The surface our binder covers on the bacterial outer membrane lipoprotein Blc is a stretch of strand beside loops rich in hydrophobic and aromatic side chains, with several charged residues nearby. The binder is a 77-residue miniprotein with three helices. All structures and binding outcomes here are computed, not measured in a laboratory.

The target sequence: MPRVLAPLLLLAGCASQTQPPMATVPEVDLKRFMGDWYVIANIPTFIEKGAHNAVESYELNPDGTVKTTFTFRKDGFDGQAKTYYPTGFVKPGTGNAVWGMQFIWPIKADYRIVYLTPDYSQTVIGRNARDHVWIMARAPSIPDGDYAVILAHLKQLGYDVAALRKVPQRWTGQQP

The starting binder, our first running best: GMSPEDKKYYELNKELNKQLQVYYFYLMGKRKEGKLTQEDKEYARKKLRPIFKKIRKKYGVDPDDDDLNFFFWLLKQ

Folding the sequences together gives this model.
């Protein structure tokens, strides 16, 4: 019946439900994906605001979960070190591209591999909510052209790319 | 091998997470009953903040609300 009710219902629902499920890469070789990933840029969560030298490291457990170590320096290269140890739970039937990331038992946060170069040198982790994203690489920097390609991809996925911030990466003589 | 600083943060996070789990189950119990309110969340925050400050001081870590804010963000998951 009245159009007024239908528009009001649409307005009430638009804030949380306008985005389709985020497309992921079709398949990830988990063993190749393991190891260290430098965070090049992100839309950061509360714990990683002001992160410097952020690195996310993965190791595959025998039970198929992913031991994760996330480290950074807060607000400067000589800032206070922070380390987190979430566990990744790989969702069956997703080509290994959708994980639940558990920082605090029993909560699992959405984690989606939405970009991965064929040589496994660059990846992007997104979320259905389009609230946070991580551009990561095997090296502490990537070419500007590669970054621009990734930004175009993120725009197509529905991210506000103006919210992205580069994560400073500087390593004197050593790997993470 | 974890560095001494990494080991410190590992133990700190374990202690903080134990306290968070208490309030996670309290809040989720209220949600299961359809009774979870913003006041319940503020109660949990008010109880957790001084506990976190004390635990952080024990480990020589400056107080901030980042982990607490991250917890309440995680509850939406």
């Amino acid at each position: 019946m009245p159009r007024v009710l239908a528009p009001l219902l649409l307005l009430a629902g638009c804030a949380s439900q306008t985005q389709p499920p985020m497309a992921t890469v079709p398949e990830v070789d988990l063993k190749r994906f393991m190891g260290d990933w430098y965070v090049i840029a992100n839309i950061p969560t509360f714990i990683e605001k002001g992160a410097h030298n952020a690195v996310e490291s993965y190791e595959l457990n025998p039970d198929g979960t992913v031991k994760t170590t996330f480290t950074f320096r807060k607000d400067g290269f000589d800032g206070q070190a922070k380390t987190y140890y979430p566990t990744g739970f790989v969702k069956p039937g997703t080509g290994n591209a959708v994980w639940g990331m558990q920082f605090i038992w029993p909560i699992k946060a959405d984690y989606r591999i939405v970009y991965l170069t064929p040589d496994y040198s660059q990846t992007v982790i997104g979320r259905n909510a389009r609230d946070h994203v991580w551009i990561m690489a095997r090296a502490p920097s990537i070419p500007d052209g590669d970054y621009a390609v990734i930004l175009a991809h993120l725009k197509q996925l529905g991210y506000d790319v103006a919210a992205l911030r580069k994560v400073p990466q500087r390593w004197t003589g050593q790997q993470p | 091998g974890m560095s001494p600083e990494d080991k410190k943060y590992y133990e700190l996070n374990k202690e903080l997470n134990k306290q968070l789990q208490v309030y996670y189950f309290y809040l989720m119990g209220k949600r299961k009953e359809g009774k979870l309110t913003q006041e319940d969340k503020e109660y949990a925050r008010k109880k957790l903040r001084p506990i976190f400050k004390k635990i952080r001081k024990k480990y020589g870590v400056d107080p901030d609300d980042d982990d607490l804010n991250f917890f309440f963000w995680l509850l939406k998951q």

Do L20→F and N69→E give the target a stronger partner than the running best? No, a weaker one is predicted. Binder position 20, in helix 1, still rests against target I104, and position 69, in helix 3, against target F46. Binder F71 even adds contact with I104, so the contacts do not explain the loss.

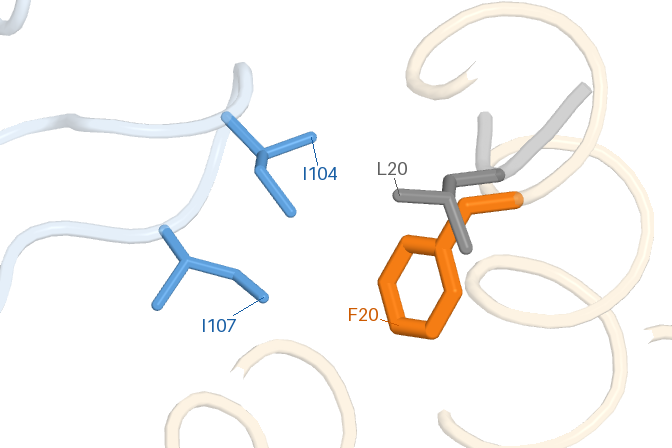
L20→F is shown with the old side chain in gray, the new one in orange, and target I104 and I107 in blue. Each close-up shows one of several predicted models, with close polar atoms joined by dashes; the discussion ignores those that don't recur across predictions.

Following L74→F, how does the binder compare with the running best? It is predicted to bind far worse. The leucine, in helix 3, nestles against target I104 and I107, whereas the variant cannot be placed reliably on the target. Perhaps a rigid ring suits this spot less well than a branched chain.

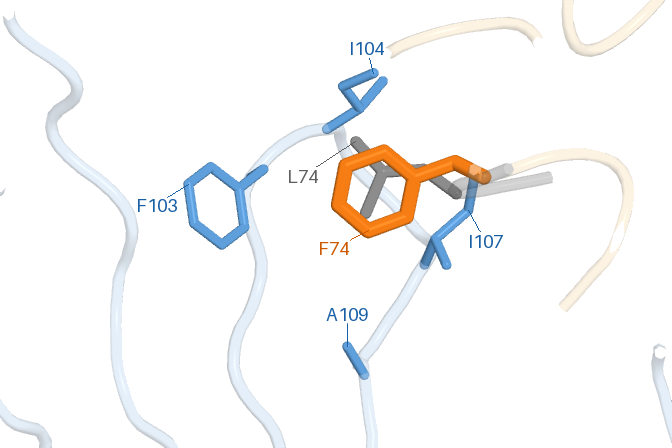
L74→F is shown beside target F103, I104, I107 and A109.

Would D40→S be a gain or a loss for binding? A predicted gain, and we carry it forward. Neither aspartate nor serine at this helix 2 position keeps contact with the target. Elsewhere, the backbone of binder D62 gains a hydrogen bond to target Q80, while binder F25 leaves target P106. The benefit is presumably indirect.

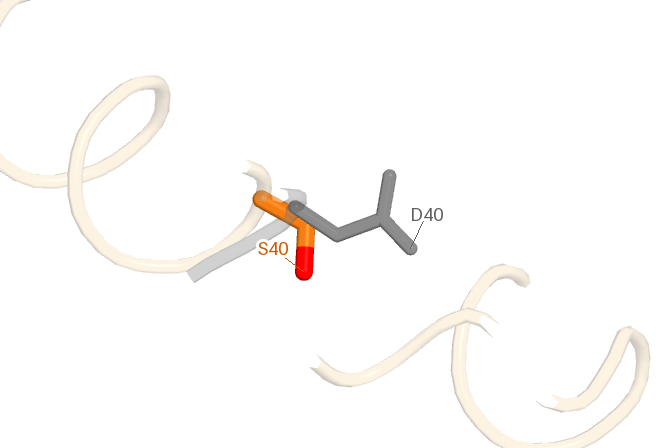
D40→S is shown with no target residue close enough to draw.

How should a variant with K7→R, Y9→Q and F52→L rank against the running best? Above it in predicted binding, so all three replacements stay. In helix 1, tyrosine 9 hydrogen-bonds to target Q80 and the A81 backbone; glutamine bonds to the backbones of A81 and T83, a natural pairing of amide and strand. Binder positions 7 (helix 1) and 52 (helix 2) make no lasting target contact before or after. This step cannot separate their contributions from glutamine's.

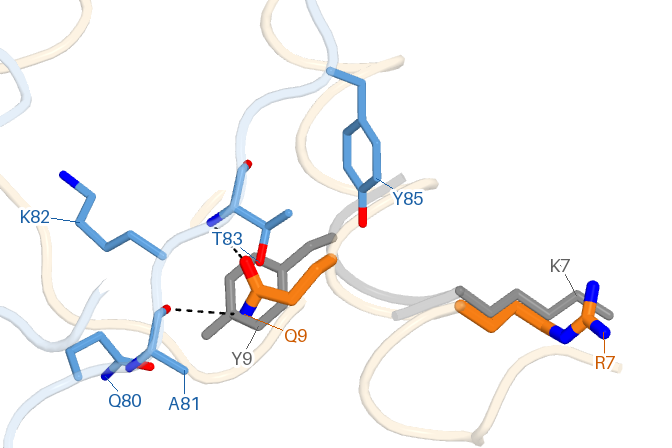
Y9→Q and K7→R are shown with target Q80 to T83 and Y85.

Do N17→F, F25→I and G60→T make a better or a worse binder? A far worse one, by prediction, and its pose changes. In helix 1, position 17 trades a hydrogen bond to the target's F103 backbone for packing against W105, P106 and I107, while position 25 lets go of target W105. Loop position 60 loses its faint touch on target Q80. The new hydrophobic contact apparently cannot make up for what is disturbed.

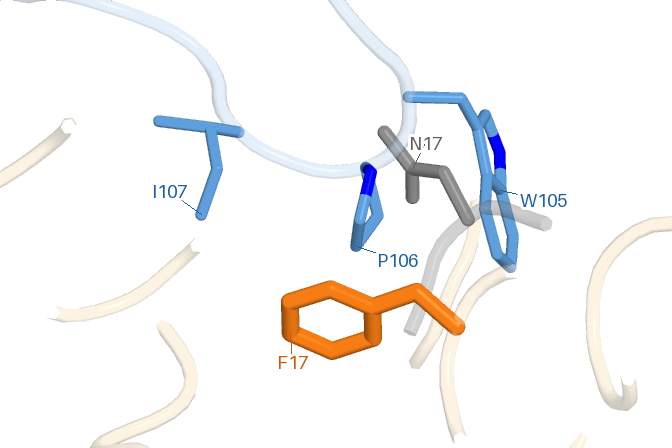
N17→F is shown near target W105, P106 and I107, with the old binder laid onto the new pose.

Do Q9→F, N69→L and F70→M hurt binding? Yes, predicted binding suffers greatly. Phenylalanine 9 lies against target A81, T83 and Y85, but its ring cannot supply glutamine's hydrogen bonds. In helix 3, position 69 keeps target F46, position 70 exchanges target T45 for Y84, and binder D67 loses its hydrogen bond to that tyrosine. Any of the replacements could be responsible.

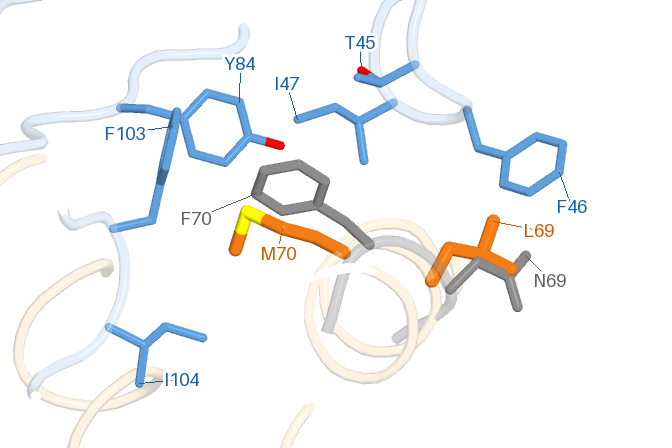
F70→M and N69→L are shown with target T45, F46, I47, Y84 and F103.

Does R56→H offer the target a stronger partner? No, a much weaker one is predicted. The arginine, in helix 2, sits near the similarly positive target K82, while histidine makes no stable contact. Binder D67 gains a salt bridge to K82, and binder Q9 parts from target A81 and T83. Removing a likely repulsion is evidently not enough, and the contacts leave so large a loss unexplained.

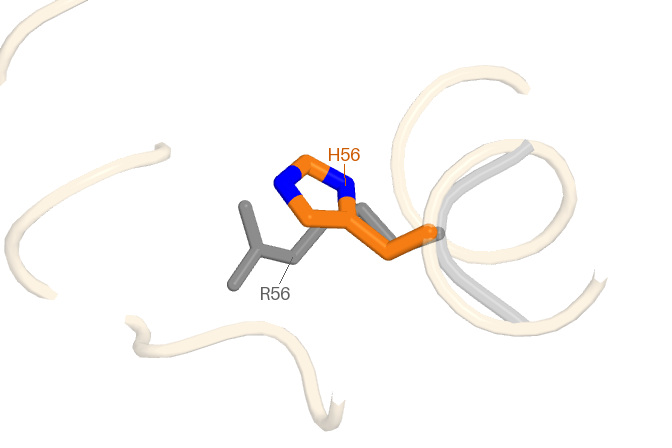
R56→H is shown with the old binder laid onto the new pose and no target residue in drawing range.

After E33→Q, how does binding compare with the running best? It is computed to be better, and the replacement is kept. This step removes a negative charge from helix 1, but neither residue engages the target consistently, so the contacts supply no reason.

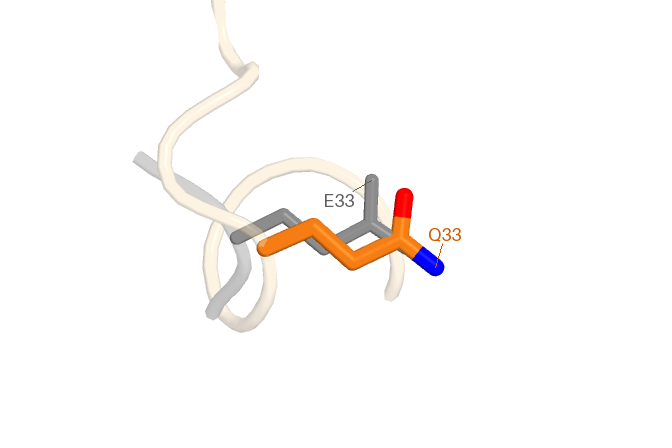
E33→Q is shown with no target residue near enough to include.

Would N13→I with D66→L be a gain or a loss? A large predicted loss. In the running best, N13 in helix 1 leans on target Y85, and D66 in helix 3 touches target F46 and forms salt bridges with K74 and K82. The variant has no trustworthy pose. Leucine cannot pair with lysines, a plausible cost, though the isoleucine may matter too.

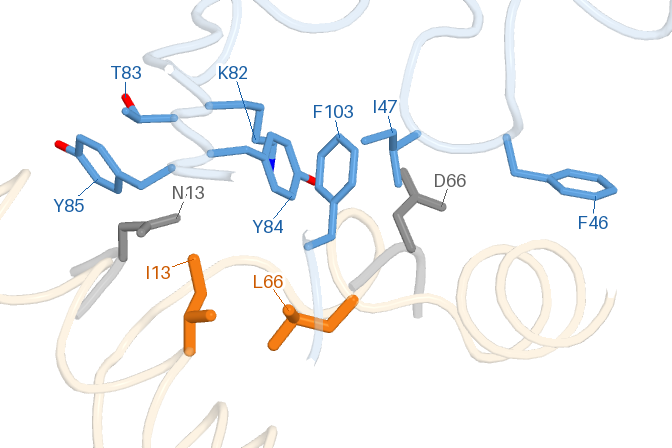
D66→L and N13→I are shown with target F46, I47, K82 and Y85.

Where should E11→L with R56→E rank against the running best? Above it, the prediction says, and both are carried forward. Position 11, in helix 1, has no persistent target contact either way. Glutamate 56 has none either, but it reverses the positive charge that sat near target K82, whose salt bridges pass from binder D64 and D66 to D67. Since histidine fares badly here, negative charge may be what helps, although leucine 11 could deserve the credit.

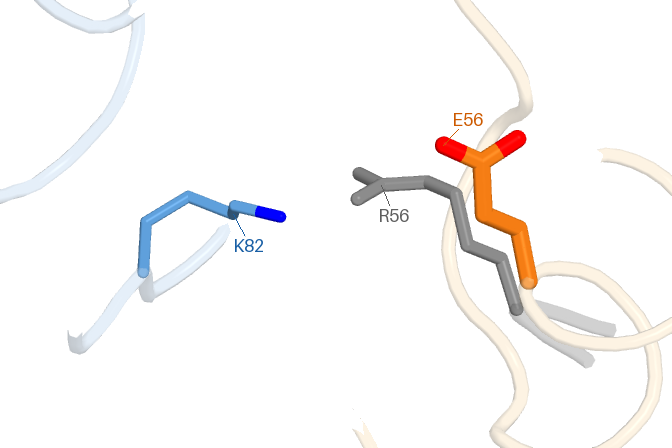
R56→E is shown with target K82.

Do Q9→W, V61→L and Q77→Y turn this into a better or a worse binder? A far worse one is expected. Tryptophan 9 spreads over target A81, K82, T83 and Y85 without glutamine's hydrogen bonds. Loop position 61 loses target Q80. At the binder's end, position 77 gives up packing with target I107 and A109 and a hydrogen bond to R127. Larger side chains need not hold on to more of the target.

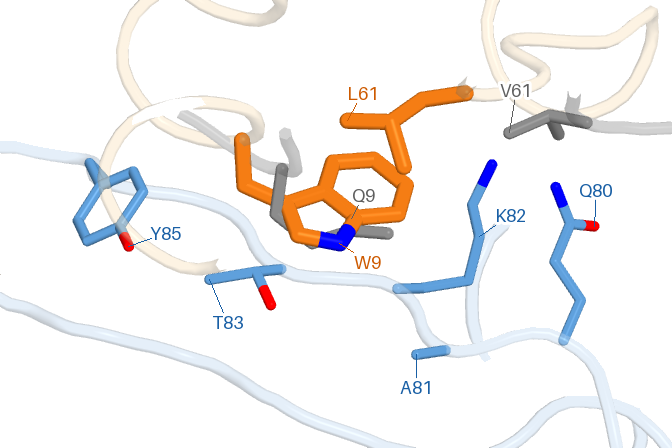
Q9→W and V61→L are shown with target Q80 to T83 and Y85.

Is binding harmed by Q21→G and V61→Y? Yes, severely, in the prediction. Glutamine 21, in helix 1, hydrogen-bonds to the backbone of target W105; glycine only grazes that residue and may also loosen the helix. Binder N17 shifts its bond from the target's F103 backbone to that of W105. Tyrosine 61, like leucine earlier, loses target Q80, so blame cannot be assigned to one replacement.

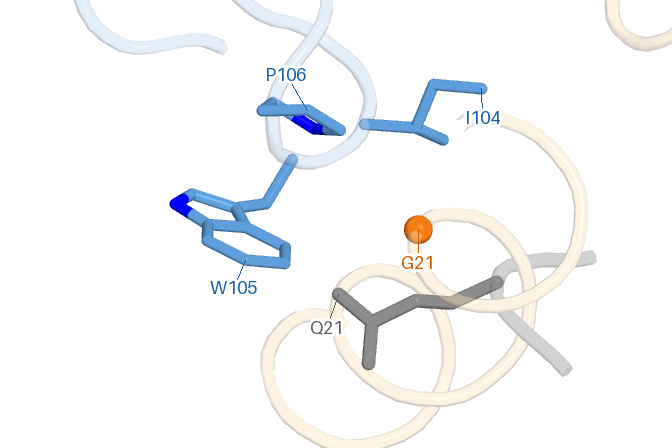
Q21→G is shown beside target I104, W105 and P106.

Might F25→Y and F70→V give the target a stronger partner? No, a far weaker one, as modelled. Position 25 keeps its contact with target W105. Phenylalanine 70 spans target T45, I47 and F103, whereas valine reaches only I47. An underfilled hydrophobic patch is a reasonable suspect, though binder Q21, V61 and D67 also lose interactions, and the tyrosine is not tested alone.

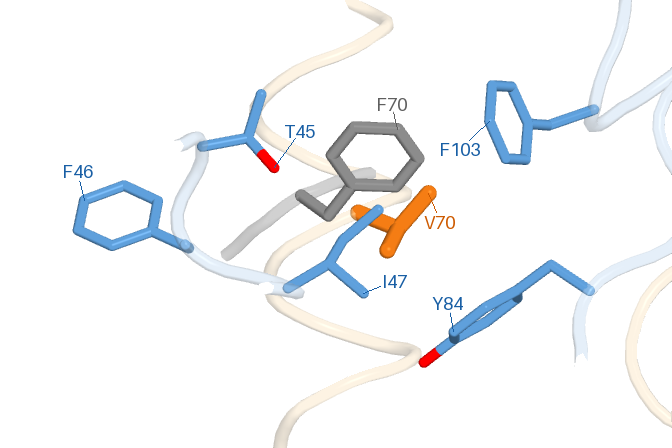
F70→V is shown with target T45, F46, I47, Y84 and F103.

Following Q9→M, how does the binder compare? It is predicted to bind comparably, and the running best keeps glutamine. Methionine still lies against target K82 but lacks the hydrogen bonds to A81 and T83, and binder D67 loses its salt bridge. Those interactions seem less essential than they look.

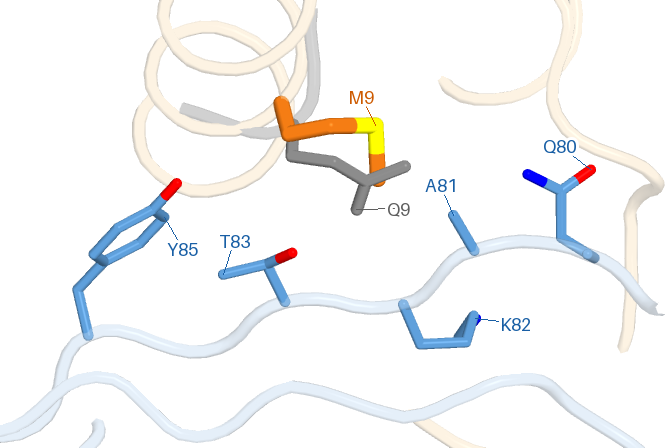
Q9→M is shown with target Q80 to T83 and Y85.

Would L74→F be a gain or a loss on the present running best? A predicted loss. The ring keeps leucine's partners, target I104 and I107, and adds Q102, F103 and A109, but binder Q21 loses its bond to the target's W105 backbone. The extra bulk may disturb how the binder sits against this loop.

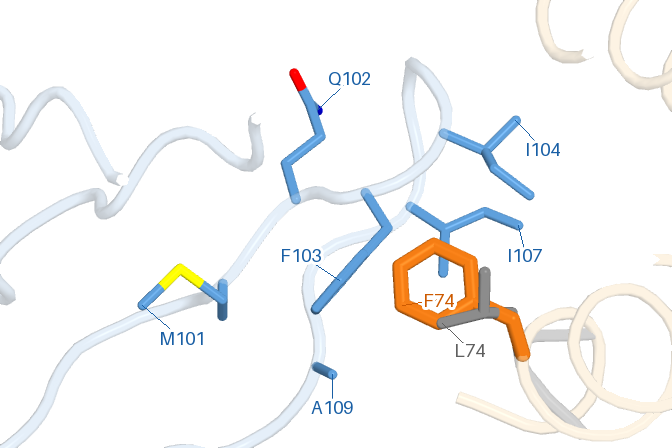
L74→F is shown with target M101 to I104, I107 and A109.

The best design overall carries K7→R, Y9→Q, E11→L, E33→Q, D40→S, F52→L and R56→E. It is predicted to bind far better than the start, with a confidently modelled interface.

Its sequence: GMSPEDRKQYLLNKELNKQLQVYYFYLMGKRKQGKLTQESKEYARKKLRPILKKIEKKYGVDPDDDDLNFFFWLLKQ

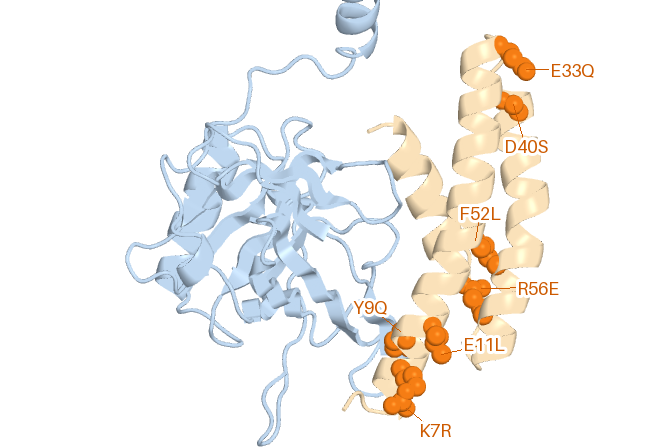
The final complex is shown with the target in pale blue, the binder in pale orange, and side chains that differ from the start as orange spheres.

So what does this target want? The predictions favor keeping hydrophobic side chains against its loops: binder F70 across target T45, I47 and F103, binder W73 on target F46, and binder L20, Y24, F25 and L74 along target I104 to I107. They favor designs with amides at binder 17, 21 and 77 for hydrogen bonding, acids at 64, 66 and 67 facing target K74 and K82, and valine at 61. Position 9 accepts flexible glutamine or methionine, and positions without direct contact, such as 33, 40 and 56, deserve attention. The predictions argue most directly against phenylalanine at 74 and histidine at 56. Less certainly, because those replacements come in groups, they discourage shrinking 21 or 70, enlarging 61 or 77, and making 13, 17 or 66 hydrophobic.